Q: The target is the ferredoxin subunit of 3-phenylpropionate/cinnamic acid dioxygenase, from Planctomycetota.

Target sequence: MGNKIRIADLTAVPEGQAAEFVAEDRIIALFHVDGTYYAMDGVCPHAGGPLGEGTLTGNVVTCPWHGWQFDVTTGQHCLNERLCHPTYPVSVEEDGIYIELPES

Starting minibinder sequence: SLSIKEILKIFKKLIKLAKEGDPGLFDILIIEYTKIIKKLEKEIEKVQKENDGDVEENEEYKRLKRKLALYGYLLRKAKREKEKYEKENQ

This is the structural model for those sequences.
């Protein structure tokens, strides 16, 4: 059973943008794409860059440090599909945006 | 050492105090978090050297990288909060 955590107000991430948040002991990148929210671990696996500060083009986020690119819907690196960065289920409720984190 | 929860609580309190009339606290936070980040980077480098770079599954390395990411986030947030404060109080 995972932990469901409120991470953001409904208006916190404008359409087409990324933002970073903290949930428990994790940095979370939240993305708003075509009215749907997606969440990934916010720490780029290359060198730790902040994915939530990245540039979002369609479903692809570009890390601001070294330009690694990930599909935000799957967590897959765009050039190396075997590299899959953690993603988290997102649910939108009347009072905010929630993500589900695995139990430790 | 401080837990993630304690670190976040201290950060929120200090940002509130900075906004309430002690804006020098923004600069103090930025300076202190920069120092913490530099210390963590040195600790990570040490763990990497001790393991000849084989750190992917090293628990101490993972812990340090998560803490580094947290303080990086807090430093960026402190800078954004300072910028907002200065814009609103010009």
């Amino acid at each position: 059973m995972g932990n469901k955590i409120r991470i953001a107000d409904l208006t916190a991430v404008p359409e087409g943008q990324a933002a970073e948040f903290v949930a428990e002991d994790r940095i979370i990148a939240l993305f708003h794409v075509d009215g749907t929210y997606y969440a990934m671990d916010g720490v780029c696996p290359h060198a730790g860059g902040p994915l939530g500060e990245g540039t979002l083009t369609g479903n692809v986020v570009t890390c601001p440090w070294h330009g690694w690119q990930f599909d935000v819907t799957t967590g897959q690196h765009c050039l190396n599909e075997r590299l899959c960065h953690p993603t988290y289920p997102v649910s939108v409720e009347e009072d905010g945006i929630y993500i589900e984190l695995p139990e430790s | 050492s401080l837990s993630i929860k304690e670190i976040l609580k201290i950060f929120k309190k200090l940002i509130k105090l900075a906004k309430e009339g002690d804006p020098g606290l923004f600069d103090i936070l930025i300076i202190e978090y920069t120092k913490i980040i530099k210390k963590l980077e040195k600790e990570i480098e040490k763990v990497q050297k001790e393991n000849d770079g084989d750190v992917e599954e090293n628990e101490e390395y993972k812990r340090l990288k998560r803490k580094l990411a947290l303080y990086g986030y807090l430093l960026r947030k402190a800078k954004r909060e300072k910028e907002k404060y200065e814009k609103e109080n010009q």

A: All structures and binding outcomes here are computed predictions, not measurements.

Q: Does the binder edit Y73F loosen its hold on the target?

A: No, the predicted hold is about the same. On the binder's third helix, Y73 rests against target E20, F21 and V22. Phenylalanine keeps those contacts and also reaches target I27, which suggests that the tyrosine hydroxyl is dispensable. The starting design remains the incumbent.

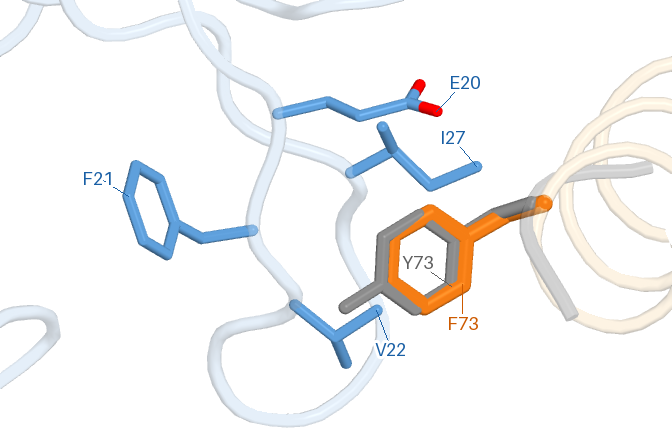
Y73F beside target E20, F21, V22 and I27, with the old side chain in gray, the new one in orange and target residues in blue. The close-ups each come from a single predicted structure, whose polar contacts are dashed; the text counts only contacts that most of the models share.

Q: Would the binder bind better or worse after R66W?

A: Neither; it is expected to be similar. R66, also on helix 3, forms a salt bridge with target D41. Tryptophan gives that up and lies against target D25 instead, so one interaction may be making up for the other. The edit is not kept.

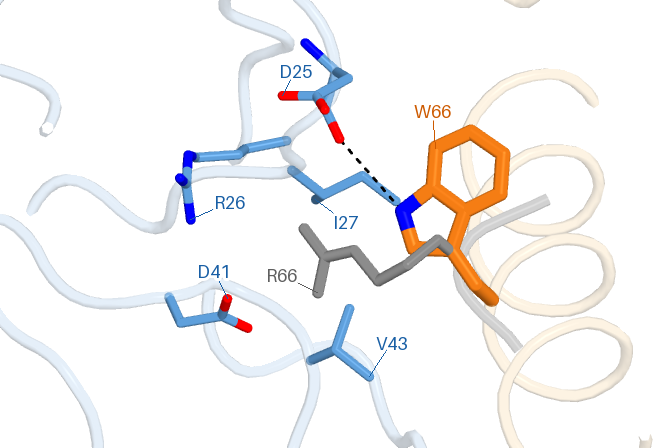
R66W with target D25, R26, I27, D41 and V43.

Q: I need a binder at least as good as the incumbent. Does the R80Q candidate clear that bar?

A: No, it is predicted to fall short. R80 on helix 3 pairs with the negative charge of target E53, and neutral glutamine cannot form that salt bridge. This is a plausible cause, but the candidate cannot be placed reliably on the target, so its contacts are unknown. R80 stays.

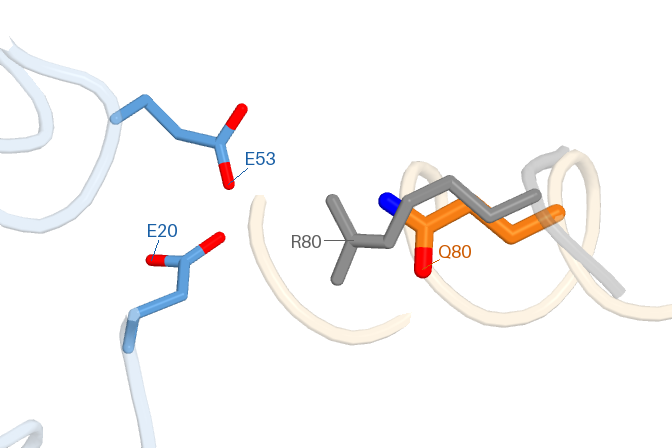
R80Q with target E20 and E53.

Q: Estimate whether Y73K improves, impairs or maintains binding.

A: It likely impairs binding, according to the prediction. The ring that covers target E20, F21 and V22 gives way to a flexible, charged chain, and no dependable bound arrangement emerges. Since phenylalanine is tolerated, this patch seems to prefer a broad aromatic face to a positive charge, even with target E20 nearby. Y73 stays.

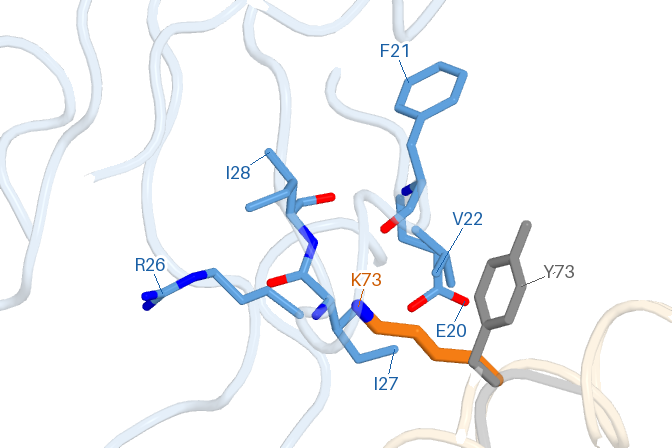
Y73K laid onto the earlier design's pose, with target E20, F21, V22, R26, I27 and I28.

Q: Does R66Y make this a weaker binder?

A: No, a stronger one is predicted. In place of the salt bridge to target D41, tyrosine hydrogen bonds to the backbone of target D25 and I27 and sits against V43. Next door, binder K65 gains a hydrogen bond to the backbone of target P45 and a contact with G48. Tryptophan brings no gain at position 66, so the advantage may lie in a smaller ring tipped with a hydroxyl. This candidate becomes the incumbent.

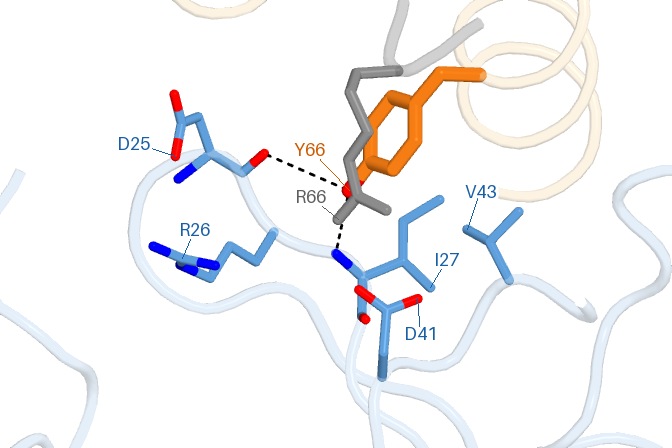
R66Y with target D25, R26, I27, D41 and V43.

Q: Is binding worse or better with K65I?

A: Better, as modelled. Binder K65 on helix 3 hydrogen bonds to the backbone of target P45 and touches A47 and G48. Isoleucine loses the bond but keeps the packing. A compact nonpolar side chain probably suits these small loop residues better than a long, charged one. K65I is carried forward alongside R66Y.

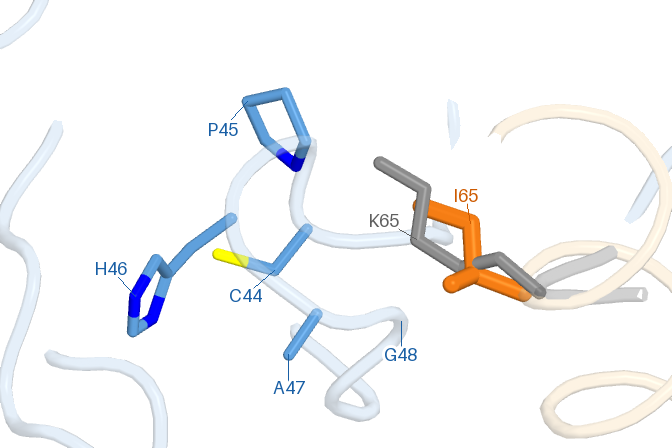
K65I beside target C44, P45, H46, A47 and G48.

Q: Does I4V reduce how well the binder holds on?

A: No, the computed hold is essentially unaffected. I4 on helix 1 leans on target D25, and the shorter valine does too, so the extra carbon appears to matter little. Binder R80 picks up a salt bridge to target E20, without a clear overall benefit. The incumbent keeps I4.

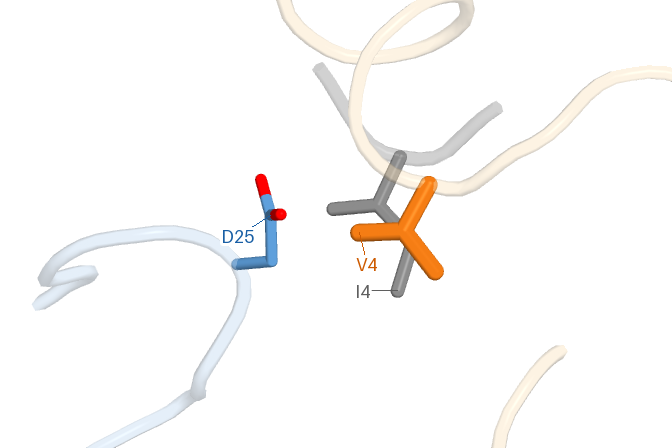
I4V beside target D25.

Q: Would binding be better or worse after R76E?

A: Far worse, by the prediction. R76 on helix 3 forms a salt bridge with target E20 and lies along P50 and E53, whereas glutamate makes no lasting contact. A negative charge is probably repelled by those two target glutamates. Binder Y66 gains contacts with target R26 and D41, including a hydrogen bond to the latter, but these do not compensate. R76 stays.

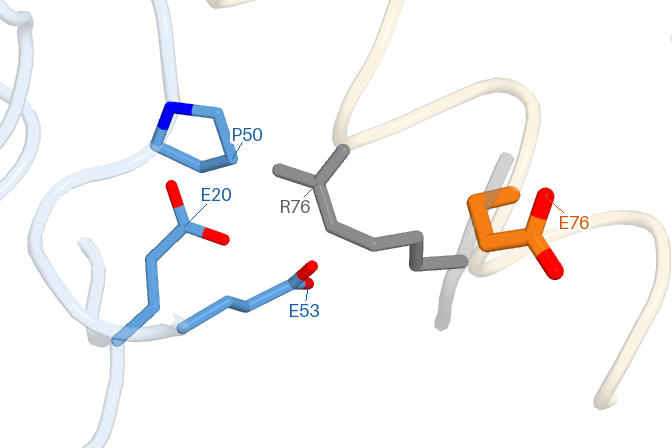
R76E with target E20, P50 and E53.

Q: Does the L8N candidate at least match the incumbent?

A: Yes, and it is predicted to surpass it. Leucine and asparagine both touch target V22 from helix 1, and the new contacts arise nearby. Binder I4 gains a backbone hydrogen bond with target D25, and binder K5 settles against target E24 and forms a salt bridge with it. A smaller, polar residue may let the helix sit more favorably against this acidic loop. L8N joins the incumbent.

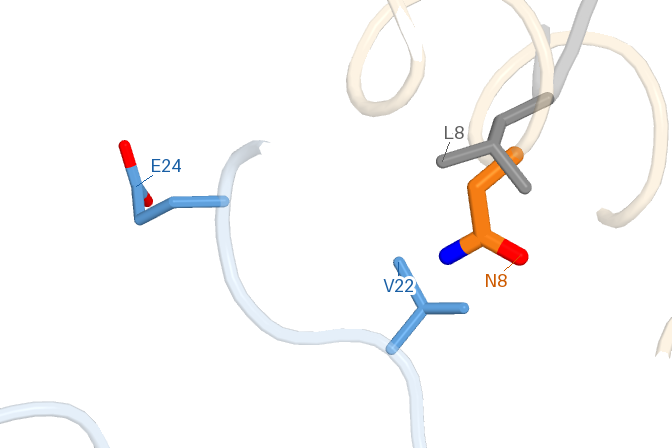
L8N with target V22 and E24.

Q: Do you expect L68R to improve, impair or maintain binding?

A: It is expected to improve it. Binder L68 on helix 3 contacts target W65. Arginine preserves that contact and adds a hydrogen bond to the backbone of target A47. Its long stem can apparently do leucine's packing while its polar tip reaches a further partner. L68R is carried forward.

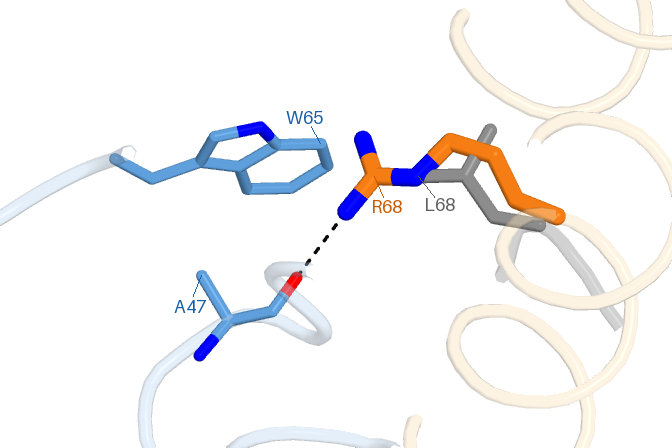
L68R with target A47 and W65.

Q: Does R76W weaken the binder?

A: Yes, predicted binding is far weaker. Tryptophan still touches target P50 and E53 and adds W65, but the salt bridge to target E20 is gone and the binder sits differently on the target. Taken with R76E, this suggests that the position needs arginine's positive charge and reach, which bulk cannot replace. The incumbent is unchanged.

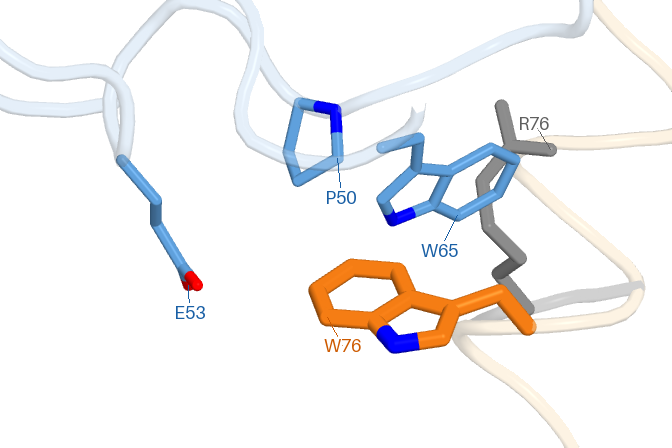
R76W with the old binder laid onto the new pose, showing target P50, E53 and W65.

Q: Is binding to the target worse or better with L74R?

A: Much worse, in the prediction. Neither leucine nor arginine at this helix 3 position keeps in contact with the target, yet the interface shifts. Binder I4 and K5 lose their backbone hydrogen bonds with target D25, and binder I65 loses target G48. Meanwhile, binder N8 gains a hydrogen bond to the backbone of target E24, and binder L70 meets target I27. Leucine may support the binder's own helix packing, which a charge could disturb, though the contacts do not establish that. L74 stays.

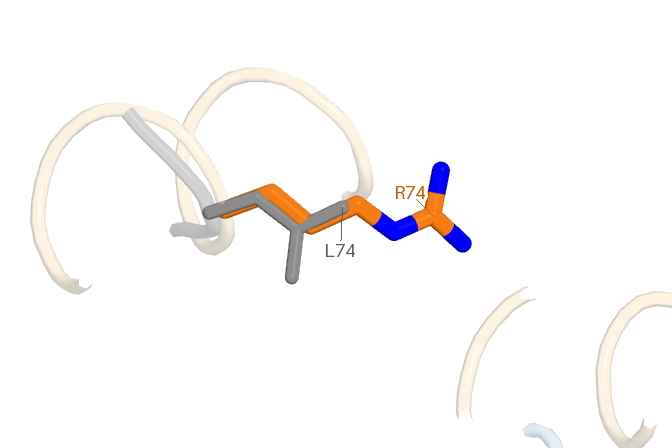
L74R, with no target residue near enough to be drawn.

Q: Does I65M loosen the binder's grip?

A: No, the modelled grip is much the same. Methionine keeps isoleucine's contacts with target A47 and G48 and extends to P45, while binder R68 loses its hydrogen bond to the backbone of target A47. The gain and loss may cancel. Either nonpolar side chain seems acceptable, and the incumbent retains I65.

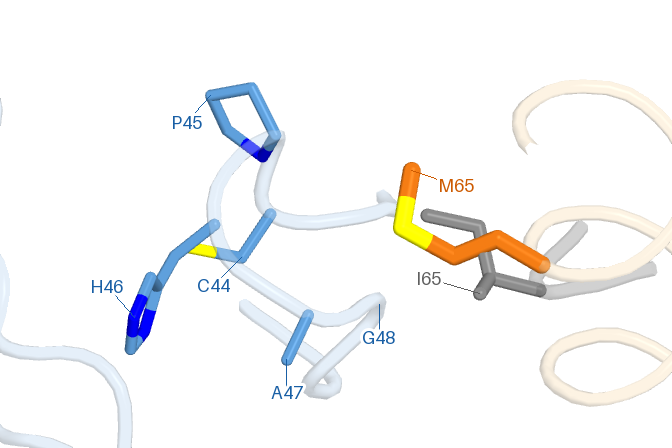
I65M beside target C44, P45, H46, A47 and G48.

Q: Would the present incumbent bind better or worse with Y73F?

A: Neither; predicted binding is again similar. Both rings cover target E20, F21 and V22. As in the starting design, the ring seems to matter more than its hydroxyl. Y73 is retained.

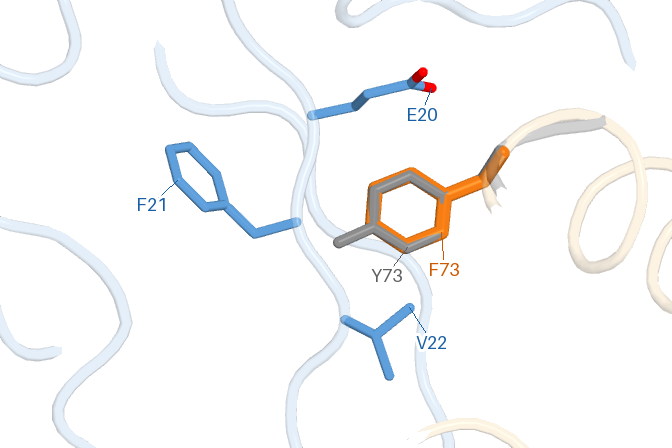
Y73F with target E20, F21 and V22.

Q: I still need something as good as the incumbent. Does the N8M candidate qualify?

A: No, its computed binding falls short. Methionine touches target V22 just as asparagine does, but binder R80 loses its salt bridge to target E53, a change the local contacts do not explain. With both leucine and methionine behind asparagine, this position appears to favor a smaller, polar side chain. N8 stays.

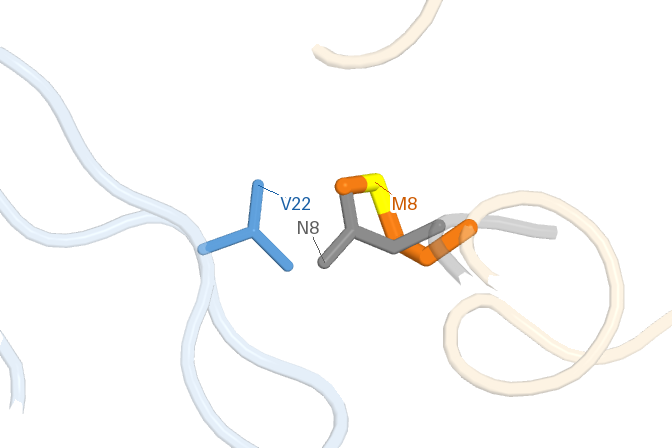
N8M beside target V22.

Q: Estimate whether D52G improves, impairs or maintains binding.

A: It is predicted to maintain it. Binder D52 lies in a loop, and neither it nor glycine has a persistent contact with the target, which fits the lack of effect. The edit is not adopted.

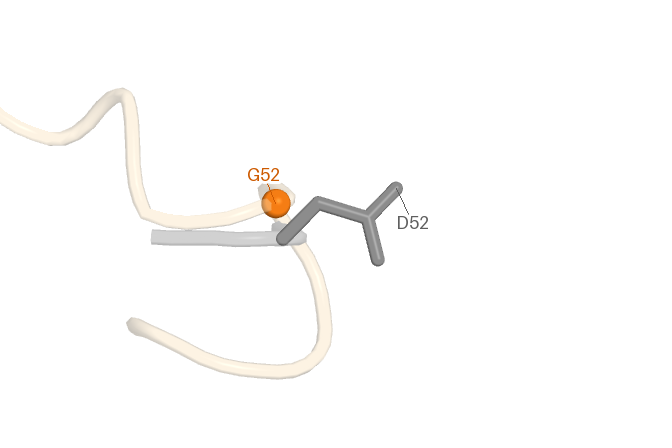
D52G, with no target residue close enough to show.

Q: Which design comes out best overall?

A: The one carrying L8N, K65I, R66Y and L68R. It is predicted to bind far better than the starting design, and its interface is modelled with confidence.

Final sequence: SLSIKEINKIFKKLIKLAKEGDPGLFDILIIEYTKIIKKLEKEIEKVQKENDGDVEENEEYKRLIYKRALYGYLLRKAKREKEKYEKENQ

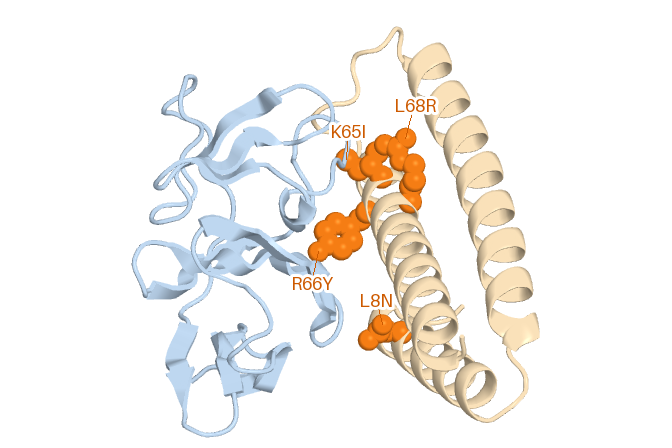
The whole final complex, with the target in pale blue, the binder in pale orange and the side chains that differ from the start as orange spheres.

Q: What does this target want from a binder?

A: The predictions favor an interface carried mainly by helix 3. Arginines at binder positions 76 and 80 pair with target E20 and E53, respectively. An aromatic ring at 73, tyrosine or phenylalanine, covers the target strand from E20 to V22. Tyrosine is preferred at 66, where in the final design it lies among target R26, I27, D41 and V43 and hydrogen bonds to D41 and the I27 backbone. Binder A69 also meets target V43, though no alternative is tried there. Binder position 65 favors a nonpolar side chain against target A47 and G48, and arginine at 68 combines packing against target W65 with a hydrogen bond to the A47 backbone.

On helix 1, the predictions favor asparagine at 8 beside target V22 and accept isoleucine or valine at 4 against target D25, while binder K5 pairs with target E24.

They disfavor glutamate or tryptophan at binder position 76, glutamine at 80, lysine at 73, and leucine or methionine at 8. They also strongly disfavor arginine in place of binder L74, even though that residue has no steady partner on the target.